Shaping a nanobody against a shrimp Pop8-like protein

The starting design was a 119-residue nanobody, set against a largely helical patch of its target, the ribonucleases P/MRP subunit Pop8-like domain-containing protein from Caridea. All structures and outcomes here were computed by a structural model, and none was verified by experiment.

Target sequence: MKELECRNWYMRVVMEYDQKILPCSMTASLVKFFMKSAITTLFGEISSAFPLDILKFDEESKEVIIRVPKDNYAKVRAALTLCSATMLEGAIIPIIYTVEQASSCLISLDGPQKQLA

Starting nanobody, numbered sequentially along the chain: QVQLQESGGGLVQAGGSLRLSCAASGTISSSSNMGWYRQAPGKQREWVAGILSDGLTIYADFVKGRFTISRDNAKNTVFLQMNSLKPEDTAVYYCNRMSPYTLEPAGPWGKGTQVTVSS

Backbone model:
């Protein structure tokens, strides 16, 4: 019975934030920190102790592709959808996530030009 | 103005099932994120389940697969199918719009619907 099973979900996410409010440049590491913080805020620290990988981050379009374990997908998607702000060094940073596409087994997400980089 | 009406509660034996309904009578959009909450005697109100505008469902850990939240956009109604009920599920159940950034309710509470599970 146990065949190859998809262990991950992949999501293309667009972020909305004001670059002027950030004390530093938005980097892939900071995006991961913010997303993990959103999950922690909603579900607690234990529920956020899983891998969340940034596979691609386009600073111009504010688009990111992430990978998470299948079992954590619902919580991640909910946390991103419900998030309105994050905290960095004591400052509240407004941020909105929009999950544009999600795929359960393979990265088949298309960019605006239908081609992946 | 009052927006939500819960129904479908009742007395049921342990192991039984109930289906709760939450009818929106006002301007609750089908694009709203909706949640079910419950309050047992002497306890704080707690989140049970949620359904996002895009259909994603999420559940409190204590649900353990026993409940299913769903939505009928044509009827502007949210449901909670409750199976394998236990005495500890006894509570008044409420629906509400979910806060934009937490699992907390975004509006005033309705009267709720009583669920009583006997052993």
């Amino acid at each position: 019975m146990k065949e190859l099973e998809c262990r991950n979900w992949y999501m293309r996410v667009v972020m909305e934030y004001d670059q002027k409010i950030l004390p530093c440049s938005m980097t892939a590491s900071l995006v991961k920190f913010f997303m993990k913080s959103a999950i922690t805020t909603l579900f607690g620290e234990i529920s956020s102790a899983f891998p969340l990988d940034i596979l691609k981050f386009d600073e111009e379009s504010k688009e990111v592709i992430i990978r998470v374990p299948k079992d954590n997908y619902a919580k991640v998607r909910a946390a991103l959808t419900l998030c309105s702000a994050t905290m960095l060094e004591g400052a509240i940073i407004p941020i909105i996530y929009t999950v544009e596409q999600a795929s359960s087994c393979l990265i088949s997400l298309d960019g605006p030009q239908k081609q992946l980089a | 103005q009052v927006q939500l009406q819960e129904s479908g509660g009742g007395l049921v034996q342990a192991g039984g099932s109930l289906r709760l309904s939450c009818a929106a009578s006002g301007t609750i959009s089908s694009s709203s994120n909706m949640g079910w909450y419950r309050q047992a005697p002497g306890k704080q109100r707690e989140w049970v389940a949620g359904i996002l505008s895009d259909g994603l469902t999420i559940y409190a850990d204590f649900v353990k697969g026993r409940f299913t939240i769903s939505r009928d956009n044509a009827k502007n109604t949210v449901f909670l199918q409750m199976n394998s009920l236990k005495p500890e599920d006894t509570a008044v159940y409420y629906c509400n719009r979910m806060s934009p950034y937490t699992l907390e309710p975004a509006g005033p509470w309705g009267k709720g619907t009583q669920v009583t599970v006997s052993s």

CDR2 supplied most of the contact: L52 lay against the target's A78, T81 and L82, L56 against A74, R77 and A78, and I58 against F43, A74 and A78. The binder's D54 and framework D61 formed salt bridges with the target's R77 and K75. From CDR3, Y101 rested on the target's S84, and L103 on its L42 and F43. Each variant was made from the best design at that point, the parent sequence, and every edit was to the binder.

1. After D54→F/L56→S/I58→L, the binder was predicted to bind more loosely, and could not be placed reliably. The edits removed the charge facing the target's R77, shrank the side chain covering A74 and A78, and reshaped the one beside F43. Any of them could have been responsible.

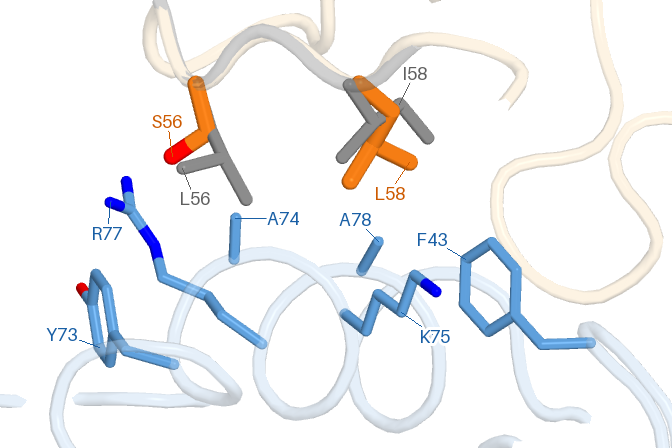
I58→L and L56→S, overlaid on the parent's pose near target F43, A74, R77 and A78, with old side chains gray, new ones orange and target residues blue. Throughout, dashed lines are the polar contacts of just the one model drawn; the description keeps to bonds found in a majority of the models.

2. Given L103→M, the variant was expected to fall short of the parent sequence in binding. Leucine had packed against the target's L42 and F43, whereas methionine left the pose uncertain. It is also hydrophobic, so the compact, branched shape of leucine may have mattered.

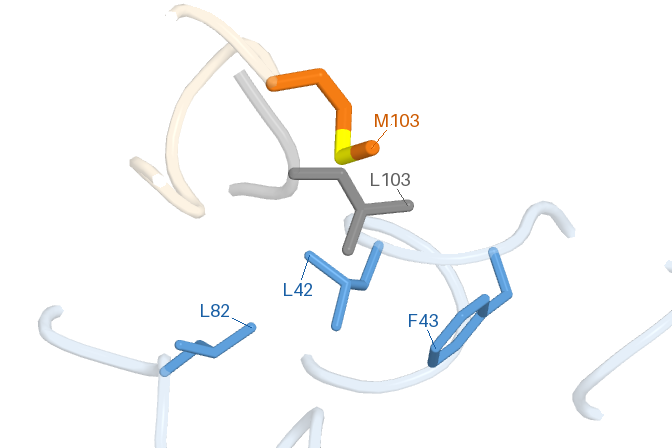
L103→M, overlaid on the parent's pose near target L42 and F43.

3. According to the prediction, the Y101→N variant bound better than the parent sequence. Tyrosine had leaned on the target's S84, while asparagine touched C83 and made a backbone-to-backbone hydrogen bond with L82. The smaller residue perhaps let CDR3 settle closer to the target's loop. The edit was carried forward.

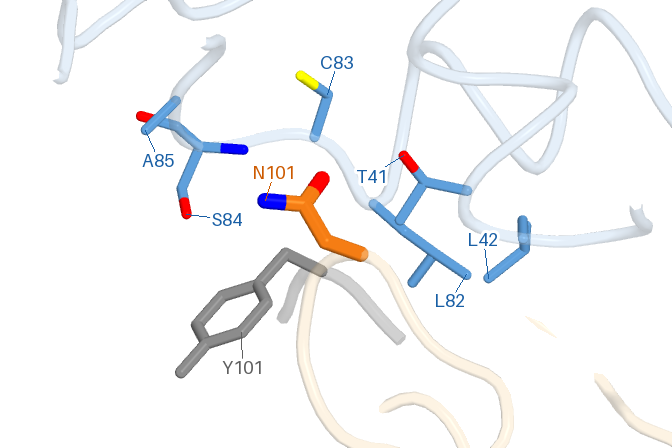
Y101→N beside target L82, C83 and S84.

4. After L56→F, the binder was predicted to bind about as before. The ring kept the target's A74 and R77 but traded A78 for Y73. Elsewhere, the binder's M98 met L82, and its N101 hydrogen-bonded to the backbone of A85. These new contacts brought no clear benefit, so leucine stayed.

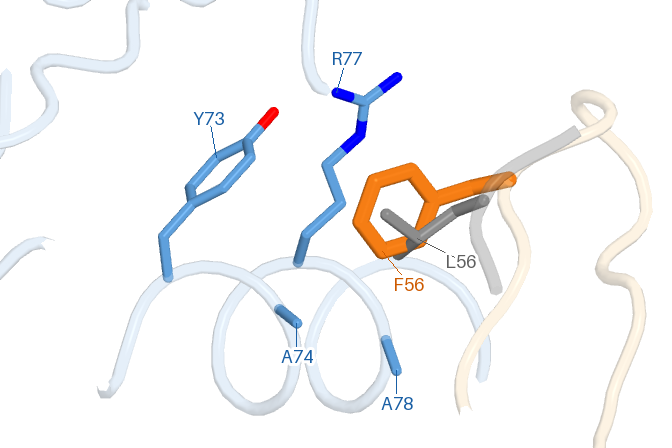
L56→F among target Y73, A74, R77 and A78.

5. Given N101→L, the variant was expected to bind less well than the parent sequence. Asparagine's contacts with the target's L82 and C83 gave way to an unsettled pose. Leucine is similar in size, which suggested that polarity or backbone preference counted here.

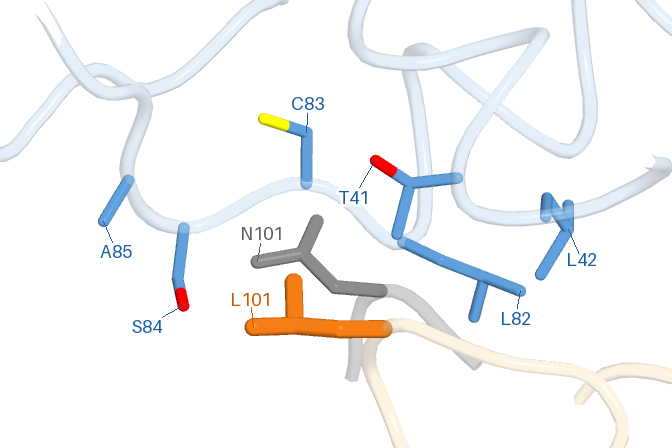
N101→L near target L82, C83 and S84.

6. According to the prediction, the L52→V variant bound worse than the parent sequence, with no dependable pose. Leucine had spanned the target's A78, T81 and L82. Valine, a carbon shorter and branched nearer the backbone, may not have reached across that surface.

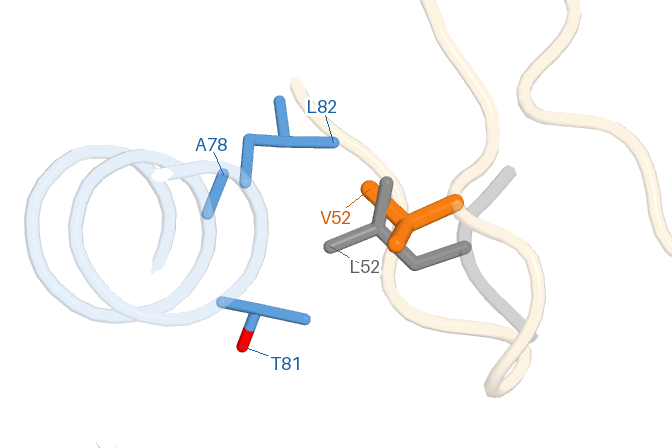
L52→V facing target A78, T81 and L82.

7. After L103→Y, the binder was predicted to bind more loosely, and its placement became uncertain. A bulky ring with a hydroxyl had replaced the leucine on the target's L42 and F43. Taken with the methionine result, this suggested a hydrophobic spot that was selective about shape.

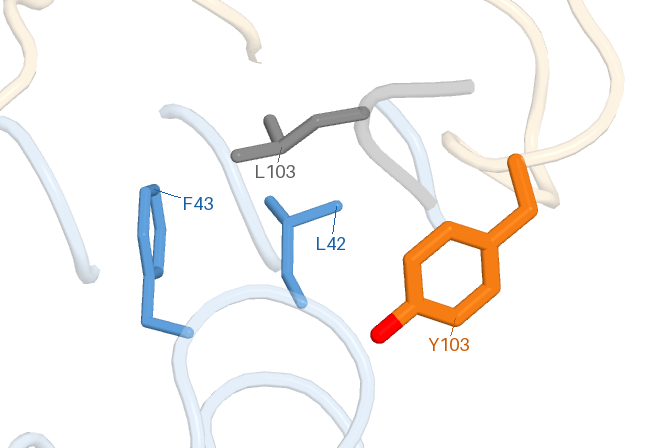
L103→Y, overlaid on the parent's pose near target L42 and F43.

8. Given S53→A, the variant was expected to surpass the parent sequence in binding, and it became the new parent. Neither residue at this CDR2 position touched the target consistently, and the binder's N101 even lost its hydrogen bond to L82 and its packing on C83. The contacts did not explain the gain.

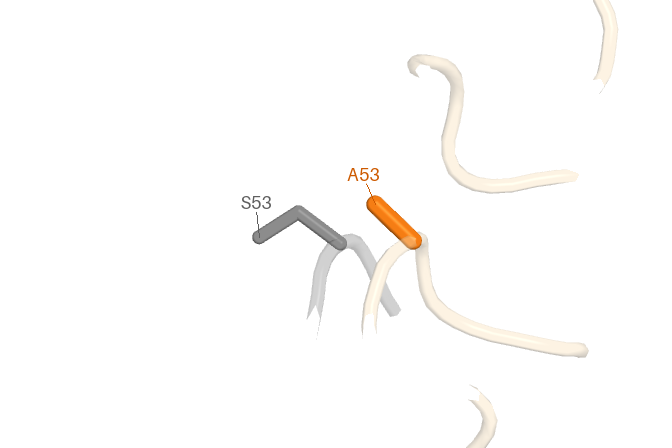
S53→A, with no target residue close enough to draw.

9. According to the prediction, the N101→L variant of this new parent bound far worse. Asparagine had by now only grazed the target's L42, L82 and S84, and leucine did pack against S84. Asparagine's advantage thus seemed to go beyond direct contact, perhaps to the shape of CDR3.

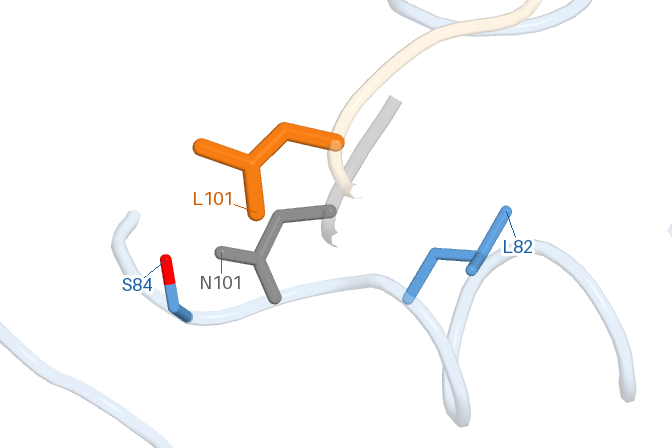
N101→L beside target L82 and S84.

10. After L56→Y, the binder was predicted to bind much more loosely. Leucine had covered the target's A74, R77 and A78, but tyrosine gave no trustworthy pose. Since phenylalanine had been tolerated in an earlier parent, the added hydroxyl was a likelier culprit than the ring.

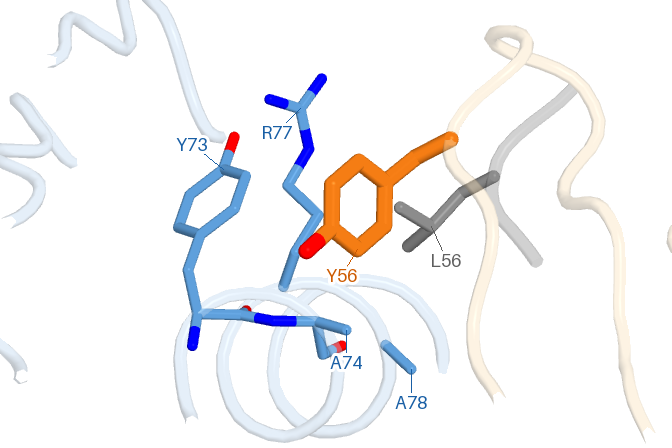
L56→Y near target Y73, A74, R77 and A78.

11. Given D54→N/P100→T/L103→M, the variant was expected to fall far short of the parent sequence, and its pose was unresolved. It neutralized the partner of the target's R77, replaced a rigid proline at the edge of L82, and altered the side chain on L42 and F43. Only L103→M had been tried alone, also unfavorably.

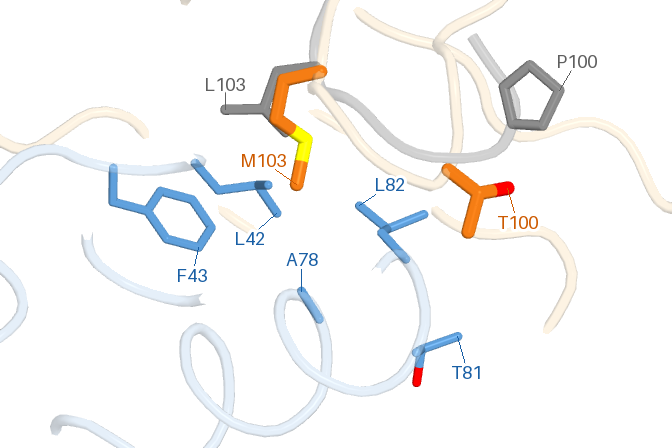
L103→M and P100→T, overlaid on the parent's pose near target L42, F43 and L82.

12. According to the prediction, the N33→H/L56→F/I58→F variant bound better than the parent sequence. In CDR1, H33 packed against the target's L82, which asparagine had only brushed. F56 again exchanged A78 for Y73, while F58 kept F43 and A78 and moved from A74 to L82. The binder's L52 lost A78, but its N101 regained L82 and C83 and hydrogen-bonded to the backbone of S84. The rings plausibly covered this hydrophobic face more fully, though no single edit could be credited. All were kept.

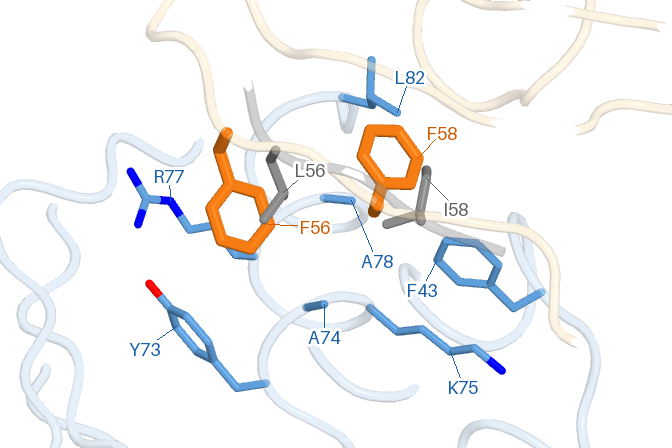
I58→F and L56→F against target F43, Y73, A74, R77, A78 and L82.

13. After H33→F/D54→N, the binder was predicted to bind far more loosely, with no convincing pose. The ring on the target's L82 had changed, and the charge opposite R77 was gone. Every variant lacking D54 had fared poorly, which was consistent with a useful salt bridge, although each carried other edits too.

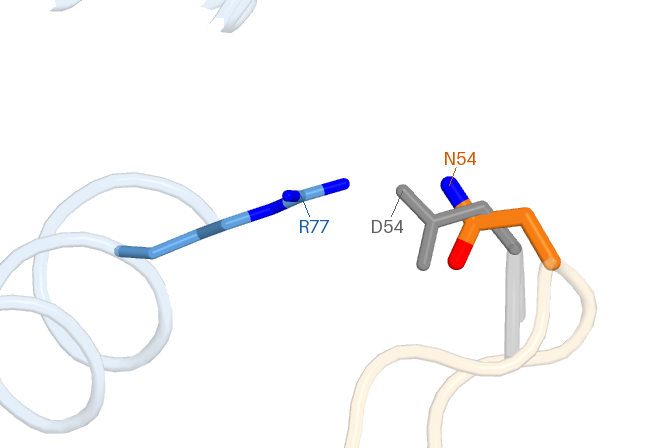
D54→N, overlaid on the parent's pose opposite target R77.

14. Given E104→Y, the variant was expected to outdo the parent sequence in binding, and the edit was retained. Neither side chain at this CDR3 position made lasting contact with the target. The binder's M98, however, now packed against L82, so the benefit may have come indirectly through the loop.

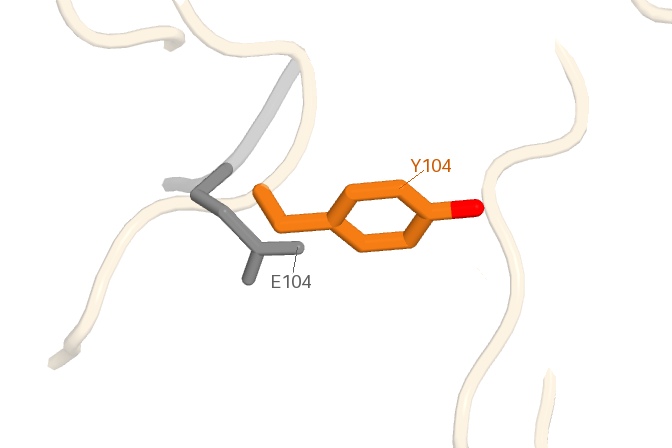
E104→Y, with no target residue within drawing range.

15. According to the prediction, the S31→I/T102→H variant bound worse than the parent sequence. Position 31 in CDR1 stayed clear of the target, and position 102 in CDR3 skimmed its L42 before and after. These contacts left the decline unexplained.

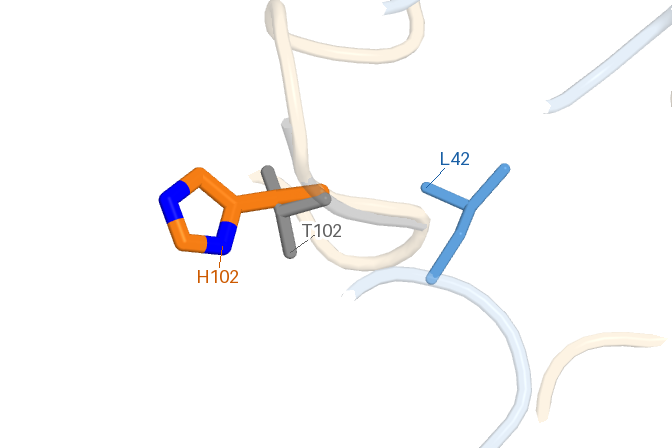
T102→H near target L42.

16. After L52→F/F56→M/T102→A, the binder was predicted to bind much more loosely, in a shifted pose. F52 lay on the target's R77, A78 and T81 and gave up L82, M56 kept phenylalanine's partners, and A102 only brushed L82. The binder gained contacts with L42, S47 and the T81 backbone, but lost H33's packing on L82, N101's hydrogen bond to L82, and D61's salt bridge with K75. The larger residue at 52 may have pushed it out of register, but that edit was not isolated.

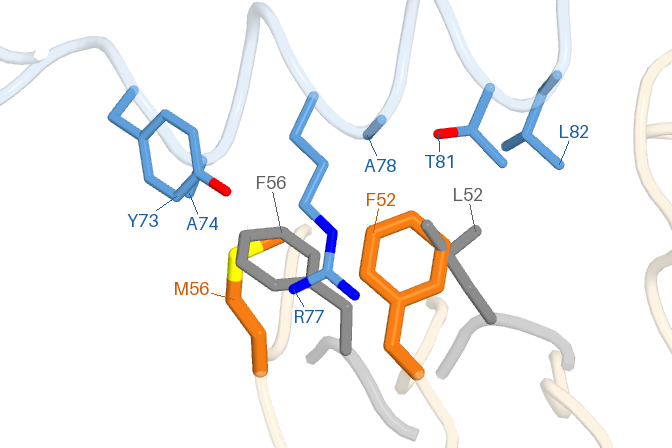
F56→M and L52→F along target Y73, A74, R77, A78, T81 and L82.

17. Given T57→P/M98→I, the variant was expected to surpass the parent sequence in binding. P57 lightly touched the target's A74, where threonine had made no stable contact. I98 kept methionine's place on L82, and the binder's L52 recovered A78. Both new residues are less flexible and may have steadied their loops. The pair was carried forward.

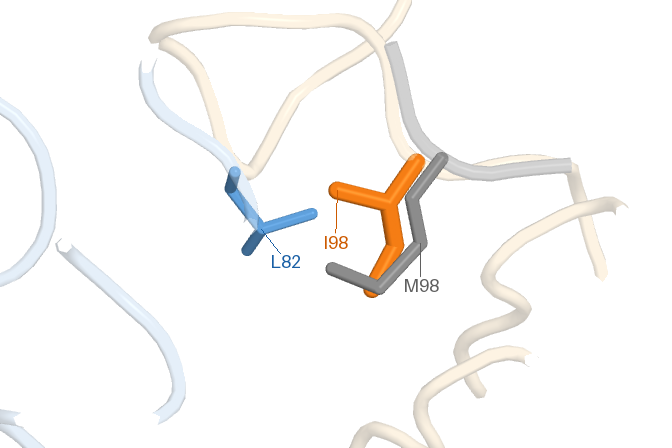
M98→I against target L82.

18. According to the prediction, the F56→Q/P100→E/T102→E variant bound worse than the parent sequence. Q56 hydrogen-bonded to the target's R77 but abandoned Y73 and A74. E100 packed against S84, and E102 stayed at the fringe of L42. The binder's L52 picked up R77, while its N101 lost a hydrogen bond to the A85 backbone. The new contacts apparently did not repay the lost ones, or the cost of charges near hydrophobic surface.

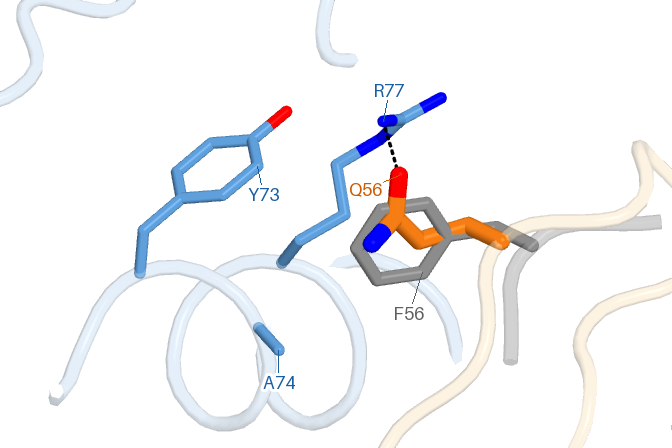
F56→Q beside target Y73, A74 and R77.

19. After H33→K/F56→I/P100→T, the binder was predicted to bind far more loosely, and no pose was well supported. The edits put a charge where histidine had met the target's L82, removed the ring from Y73, A74 and R77, and again replaced the CDR3 proline. Their effects could not be separated.

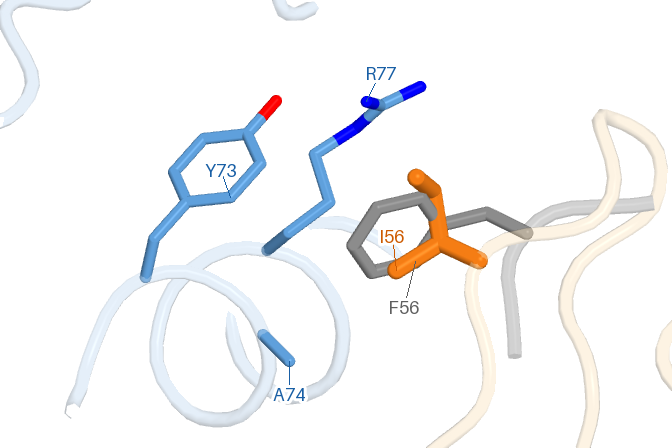
F56→I near target Y73, A74 and R77.

The best design was variant 17, which carried N33→H/S53→A/L56→F/T57→P/I58→F/M98→I/Y101→N/E104→Y. It was predicted to bind far better than the start, with a confidently modelled interface.

Final sequence: QVQLQESGGGLVQAGGSLRLSCAASGTISSSSHMGWYRQAPGKQREWVAGILADGFPFYADFVKGRFTISRDNAKNTVFLQMNSLKPEDTAVYYCNRISPNTLYPAGPWGKGTQVTVSS

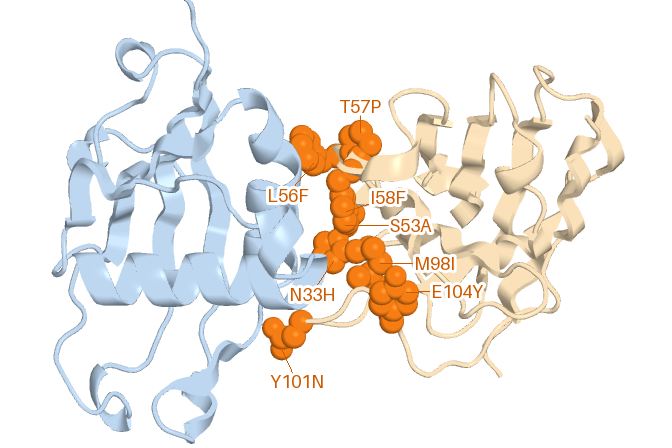
The final complex, with the target pale blue, the binder pale orange and side chains that differ from the start as orange spheres.

The predictions favored a binder that covered the target's hydrophobic patch with well-fitted side chains. The target's L82 was central, surrounded by the binder's H33, L52, F58 and I98, while F43 met W47, F58 and L103. Leucine was preferred at 52 and 103, and either leucine or phenylalanine suited 56. Acidic residues at 54 and 61 paired with the target's R77 and K75, though neither was tested alone. Position 101 favored asparagine, which finally hydrogen-bonded to L82, S84 and A85. Away from the interface, A53 and Y104 helped as well.

On their own, the predictions disfavored valine at 52, tyrosine at 56, leucine at 101, and methionine or tyrosine at 103. Less certainly, since these edits came in groups, they argued against replacing H33, D54 or P100.